# Tuning a nanobody against XapR

XapR is a bacterial DNA-binding transcriptional activator. The site considered here combines one face of a helix with a neighboring loop and strand.

Target sequence: MERVHRIDLKLLRYFLAVAEELHFGRAAARLNMSQPPLSIHVKELENQLGTPLFVRHSRSVALTHAGKILMEESRRLLFSANQAFAARGTDRTR

Starting nanobody: QVQLVESGGGLVQAGGSLRLSCAASRSIGIILLMGWYRQAPGKQRELVADITSDGSTQYADSVKGRFTIARDNAKNTAYLQMNSLKPEDTAVYYCNALPRSSTFSALWGQGTQVTVSS

Predicted complex (target, then binder):
């Protein structure tokens, strides 16, 4: 049986913060964390998906097309996860 | 297993042209994004170009004006026209696709060698 890899919702929240701010420092501040671990988590998500989500220039951060697609889908996924938690099923994800 | 099948690579002199193509080995439904990355020896894989299902395109600065990406959505096939090739374009070119799926896992081709001689 082929195993389906699930996206960690924490990584999606980190990604979405960077995608909305287009600045790792501001995203880290918004998340009440330092920038290096945020950068590591975003790279972990990129590795899990198998594609880059950001283009990093010396002074700017931009979304790739994959990043723009995931930004739209992340909002939907996080909304659906919050609804599932509110429904209080016996099977919960962390 | 779905594979991306790449073709069109090879050896070409500087100033020449090549056209790469990439198709899924079987139908996999809607593909949200198709494109190419390339990797030269000792370097990291970098985005070359990609194109969304609605036709929005993106290019690396190093290839703008020389490369053109297109796709045929009915065939789930992407094409990369590479003009005015330079020796620095020498790399393995990997097709990449992002199918619509709850996992968002990208598909990758096995790669095709492009070599541009001076």
């Amino acid at each position: 049986m082929e195993r389906v890899h699930r996206i960690d919702l924490k990584l999606l929240r980190y990604f979405l913060a960077v995608a909305e701010e287009l600045h790792f420092g501001r995203a880290a501040a918004r998340l009440n964390m330092s920038q290096p671990p945020l950068s590591i988590h975003v790279k972990e998500l990129e590795n899990q998906l198998g594609t880059p989500l950001f283009v990093r220039h010396s002074r700017s951060v931009a979304l790739t097309h994959a990043g723009k697609i995931l930004m739209e889908e992340s909002r939907r996924l996080l909304f659906s996860a919050n609804q599932a938690f509110a429904a209080r099923g016996t099977d919960r994800t962390r | 297993q779905v594979q991306l099948v790449e073709s069109g690579g090879g050896l070409v002199q500087a100033g020449g042209s090549l056209r790469l193509s990439c198709a899924a080995s079987r139908s996999i439904g809607i593909i949200l994004l198709m494109g190419w990355y390339r990797q030269a020896p000792g370097k990291q894989r970098e985005l070359v170009a990609d194109i969304t299902s609605d036709g929005s395109t993106q290019y690396a600065d190093s290839v703008k004006g020389r490369f053109t990406i297109a796709r045929d959505n009915a065939k789930n096939t992407a094409y990369l026209q590479m003009n005015s090739l330079k020796p620095e374009d020498t790399a393995v070119y990997y097709c990449n696709a992002l199918p619509r799926s709850s996992t968002f896992s990208a598909l990758w081709g096995q790669g095709t060698q492009v070599t541009v001689s001076s």

Every structure and binding effect below was computed, and none was measured. Residues are numbered sequentially along each chain, not by an antibody scheme.

At the start, binder L33, D50, T52 and S56 surrounded target H65. Binder L32 and F104 lay farther along that helix, while binder A106 and W108 hydrogen-bonded to the backbone of target L49 and G50, respectively. Each mutant was made from the best design so far, the incumbent, and compared with it.

## 1. Q58S/T103K

The Q58S/T103K mutant brought no predicted gain or loss, so the starting design stayed. Binder S58 settled against target H65, and K103 against target H5. The original residues had only grazed these partners, but the closer contact apparently added little.

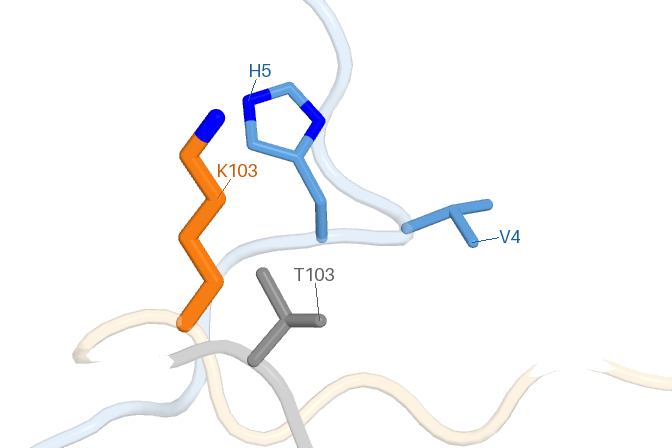
T103K near target V4 and H5, with the old side chain gray, the new one orange and target residues blue. Each close-up shows one of several predicted models, with close polar atoms joined by dashes; the text counts only contacts that most of the models share.

## 2. L98F

For L98F, predicted binding moved neither up nor down, and the mutation was left behind. Binder L98 had brushed target A66 and I69, whereas phenylalanine lay against target L49, I69 and L70. The contacts do not explain why this extra hydrophobic packing earned nothing.

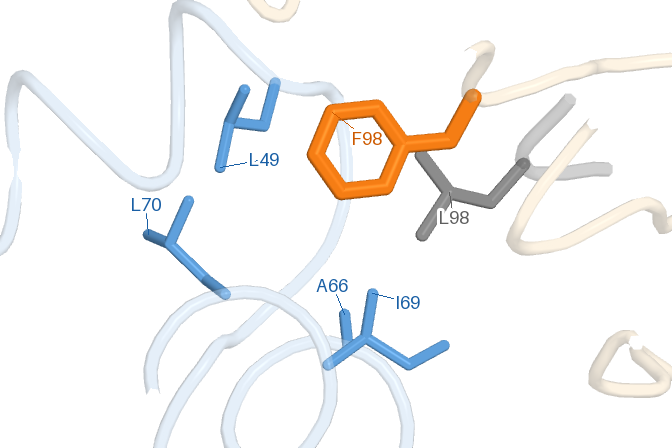
L98F with target L49, A66, I69 and L70.

## 3. L33V

With L33V, modelled engagement improved greatly, making this the new incumbent. Leucine had touched target H65 and A66; valine touched only H65. The pose shifted, and although binder F104 left target L77, new hydrogen bonds joined binder D50 to the target H65 backbone, and binder N96 to target T51 and the G50 backbone. The shorter side chain probably let these polar groups come within reach.

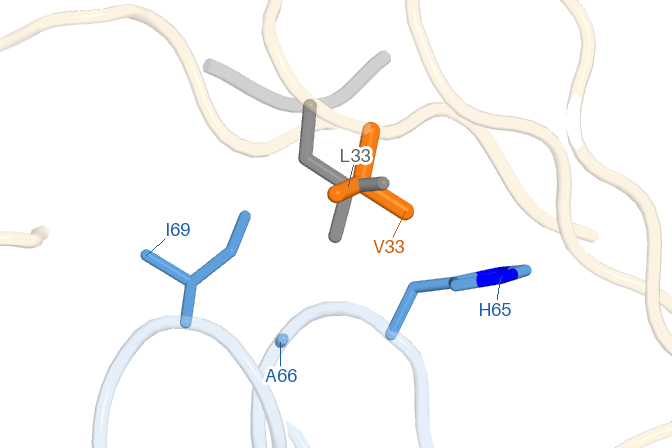
L33V with target H65, A66 and I69.

## 4. V33L/T52S

Our model suggested that V33L/T52S hindered recognition, and it was discarded. Leucine spread across target H65, A66 and I69, while serine gave up threonine's packing against H65. The pose shifted and the newly acquired hydrogen bonds vanished, consistent with leucine acting as a wedge, though T52S may have contributed.

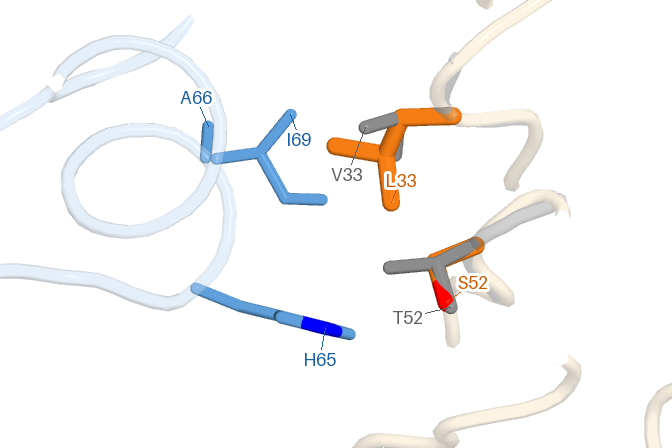
V33L/T52S with target H65, A66 and I69.

## 5. D50S

The D50S mutant lost much of its predicted affinity and was rejected. Binder D50 had hydrogen-bonded to both the side chain and backbone of target H65. No reliable pose emerged for the mutant, but a short, neutral serine plausibly could not replace that carboxylate.

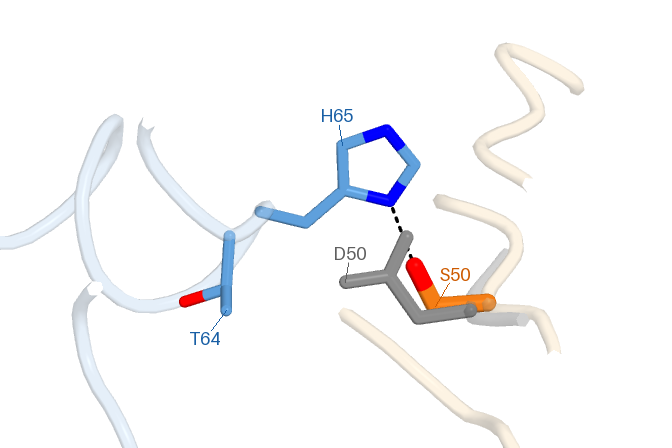
D50S with target T64 and H65.

## 6. T52S/F104Y

T52S/F104Y was a predicted draw, leaving the incumbent in place. Binder S52 preserved packing against target H65. Binder F104 had rested on target L49, I69 and L70, whereas tyrosine merely skimmed target R3. New contacts, from binder S56 to target H65 and binder A106 to target G50, may have compensated.

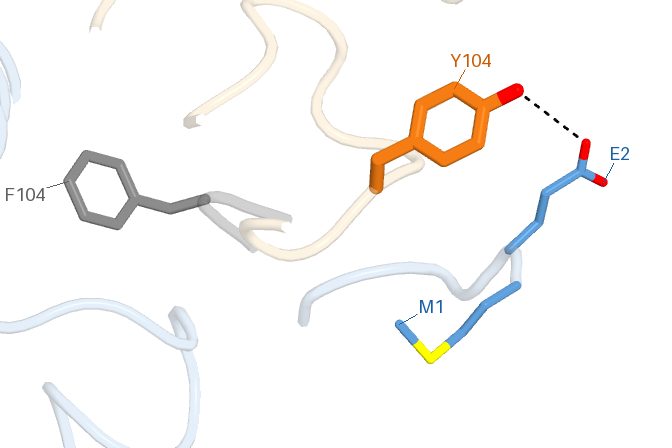
F104Y with target M1 and E2.

## 7. L32F/D50E

For L32F/D50E, predicted binding went sharply downward, and neither mutation was kept. Binder L32 had touched target I69 and binder D50 had held target H65, but the mutant could not be placed reliably. Glutamate keeps the charge yet may overshoot the hydrogen-bond geometry; the bulkier phenylalanine could also be responsible.

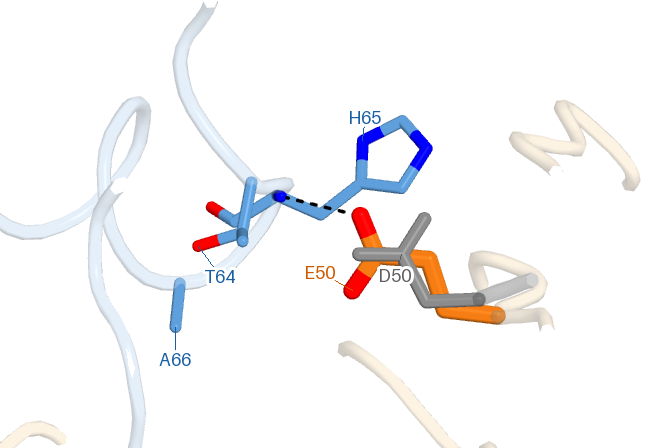
D50E with target T64, H65 and A66.

## 8. Q58D/A106G

Q58D/A106G improved modelled engagement, and both mutations joined V33 in the incumbent. Binder position 58 stayed against target H65 while trading a hydrogen bond to the target L63 backbone for a salt bridge with target K68. Glycine kept the backbone bond to target L49 but lost alanine's packing against target T51, which binder N96 picked up. The charge pairing is an attractive explanation, although neither mutation was tested alone.

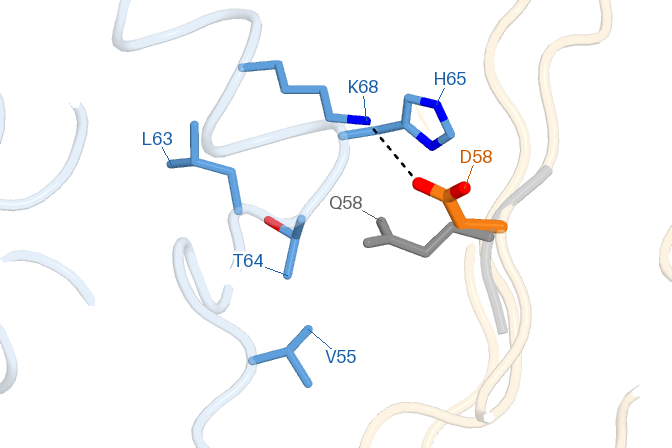
Q58D with target V55, L63, H65 and K68.

## 9. N96R/L107V

Our model suggested that N96R/L107V severely hindered recognition, so it was dropped. Arginine bonded to the target L49 backbone in place of asparagine's bonds to target G50 and T51, and valine lost leucine's faint contact with G50. In the shifted pose, binder D50 lost the target H65 backbone, while binder Y37 and L47 left target P52 and V55. Arginine may be too long here.

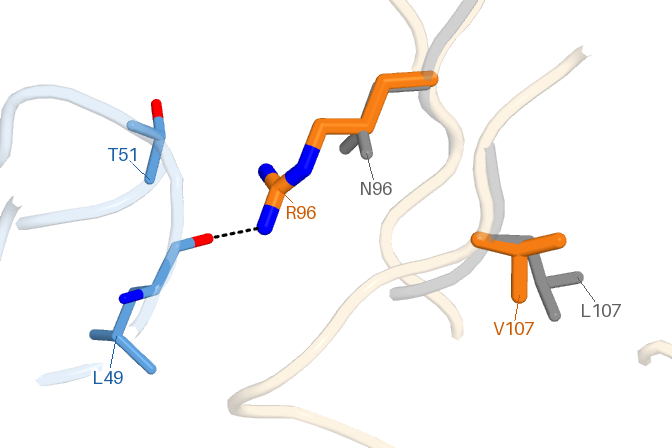
N96R/L107V with target L49 and T51.

## 10. D58H/T103W

The D58H/T103W mutant lost predicted affinity and was set aside. Histidine forfeited the salt bridge to target K68 and hardly reached target H65. Tryptophan leaned on target E73, where threonine had only brushed target R3 and L49. That new packing seemingly could not offset the lost charge pair.

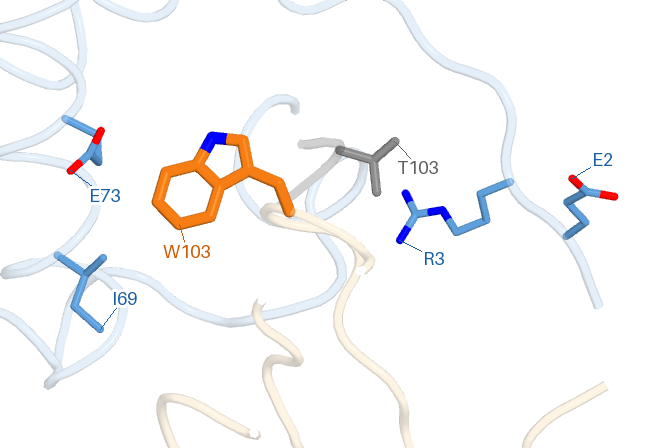
T103W with target E2, R3, I69 and E73.

## 11. V33F

V33F was one to drop, predicted to bind far worse. Valine had fitted against target H65, while phenylalanine yielded no dependable pose. With leucine already disfavored here, an aromatic ring probably overcrowded the space.

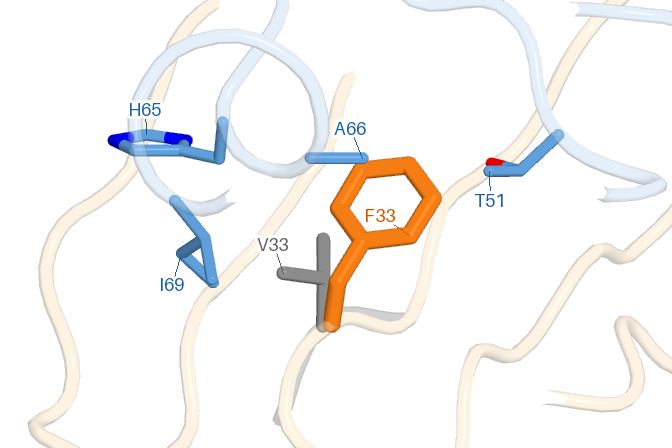
V33F with target T51, H65, A66 and I69.

## 12. D50N/F104E

For D50N/F104E, predicted binding headed downward, and the incumbent stood. The nanobody adopted a different pose, with N50 bonding to target T51 instead of H65. Binder E104 abandoned phenylalanine's packing against target L49, I69 and L70, only grazing L49 and the target's N-terminal segment. Either removing the charge beside H65 or bringing one to a hydrophobic patch could account for this.

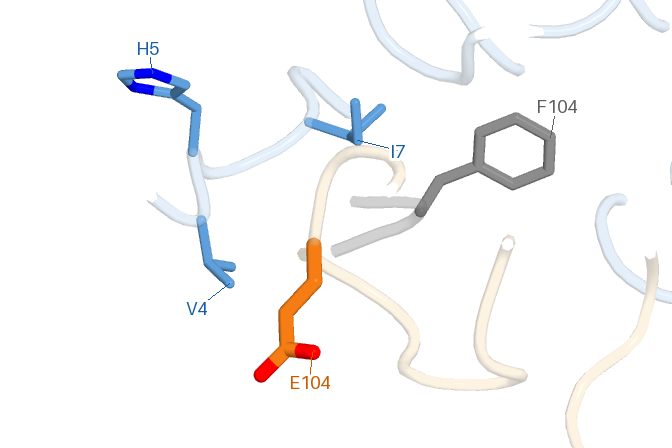
F104E with target V4, H5 and I7.

## 13. V33Y/N96S

With V33Y/N96S, modelled engagement was greatly reduced, and the pair was rejected. There was no trustworthy pose to inspect. Tyrosine probably crowded valine's place beside target H65, while serine may have been too short to reproduce asparagine's bonds to target G50 and T51.

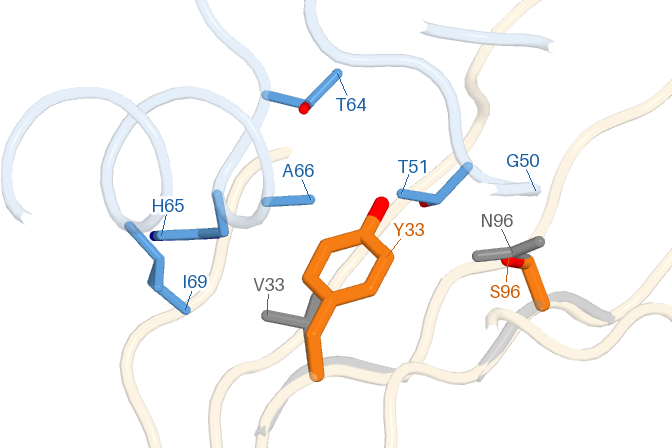
V33Y/N96S with target G50, T51, H65 and A66.

## 14. P99V/T103Q

Our model suggested that P99V/T103Q enhanced recognition, and both mutations were carried forward. Neither proline nor valine made steady target contact, and binder position 103 merely exchanged glancing contacts with target R3 and L49 for one with R6. Nearby, however, binder R100 gained a salt bridge to target E73, and binder F104 traded target L49 for E73. The benefit was probably indirect, through a rearranged CDR3 loop.

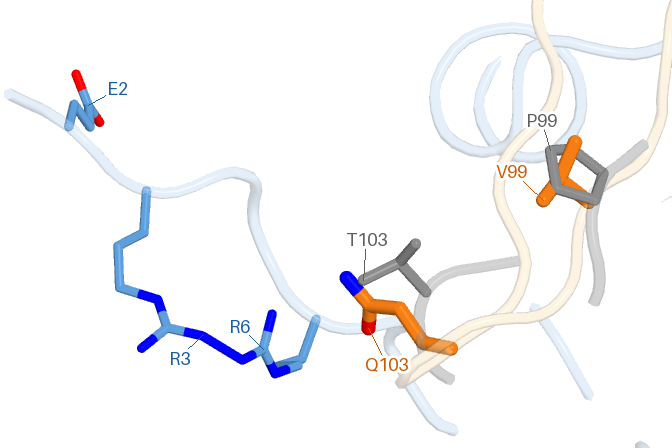
P99V/T103Q with target E2, R3 and R6.

## 15. D50L/S105N

The D50L/S105N mutant suffered a large loss of predicted affinity and was discarded. Leucine, whose side chain cannot hydrogen-bond, lost target H65 and only grazed target T51. Asparagine added faint contacts with the target's N-terminal segment to serine's light touch on L49. As the pose shifted, binder V33 slid from target H65 to A66, and binder N96 lost target G50. Removing aspartate was the likelier cause.

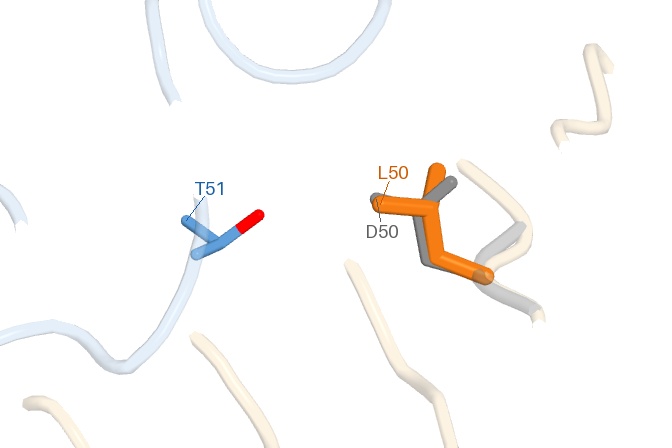
D50L with target T51.

## 16. S56Y/G106W

S56Y/G106W was predicted to bind far worse and went no further. Binder S56 had lightly touched target H65, and binder G106 had paired backbones with target L49. No convincing pose was found. Tryptophan may have obstructed that close approach, though tyrosine could share the blame.

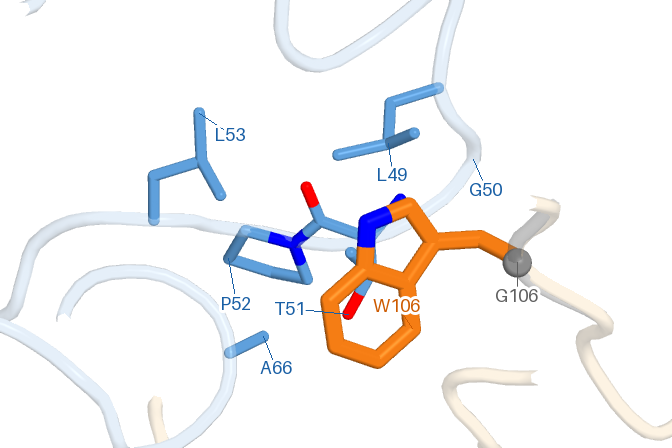
G106W with target L49, G50, T51 and P52.

## 17. V33L

For V33L alone, predicted binding fell steeply, so valine stayed. Leucine added target A66 to its H65 contact, and other contacts appeared elsewhere. However, binder D50 and N96 lost their bonds to the backbone of target H65 and G50, and binder L47 left target V55. One extra carbon apparently disrupted more than the new contacts repaid.

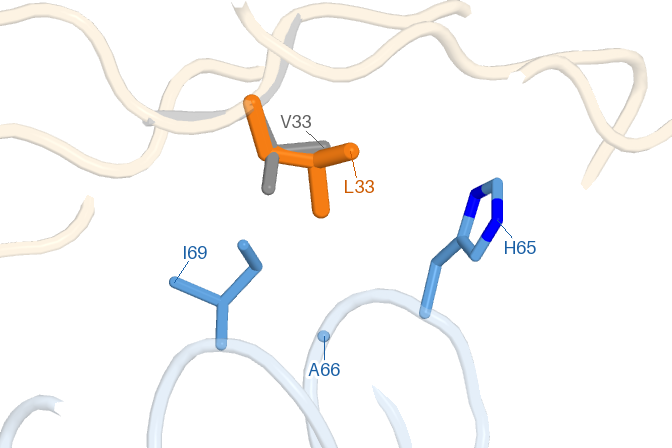
V33L with target H65, A66 and I69.

## The best design

The best design was mutant 14, carrying L33V/Q58D/P99V/T103Q/A106G. It was predicted to bind far better than the start, with a confidently modelled interface.

Final sequence: QVQLVESGGGLVQAGGSLRLSCAASRSIGIILVMGWYRQAPGKQRELVADITSDGSTDYADSVKGRFTIARDNAKNTAYLQMNSLKPEDTAVYYCNALVRSSQFSGLWGQGTQVTVSS

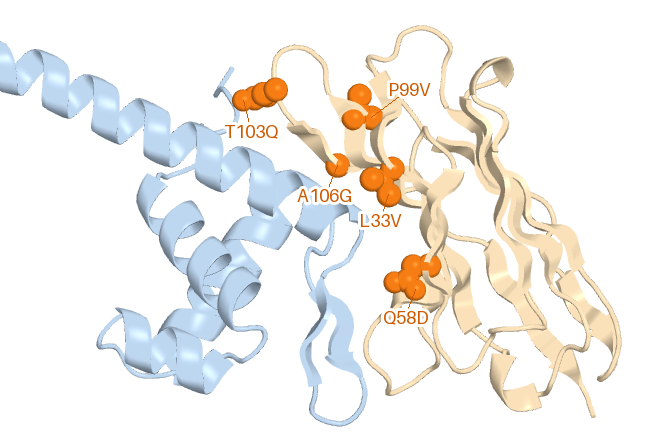
The final complex, with the target pale blue, the binder pale orange and side chains that differ from the start as orange spheres.

## What XapR wants from a binder

The predictions favor a close fit around target H65, with aspartate at binder position 50 to hydrogen-bond to it and a compact valine at 33 alongside. At target L49, G50 and T51, they favor the hydrogen bonds of binder N96, W108 and the backbone of a small residue at 106.

Around this core, the preferred design paired charges, binder D58 with target K68 and binder R100 with target E73, although both bridges arose in double mutants. Hydrophobic binder residues L32, L98 and F104 covered target I69, while framework Y37 and L47 rested on target P52 and V55.

The predictions argue most clearly against enlarging binder V33 or replacing D50. Paired mutations also caution against changing binder N96 or adding bulk at 106. Extra packing was a poor trade whenever it cost the hydrogen bonds to the backbone of target H65 and G50.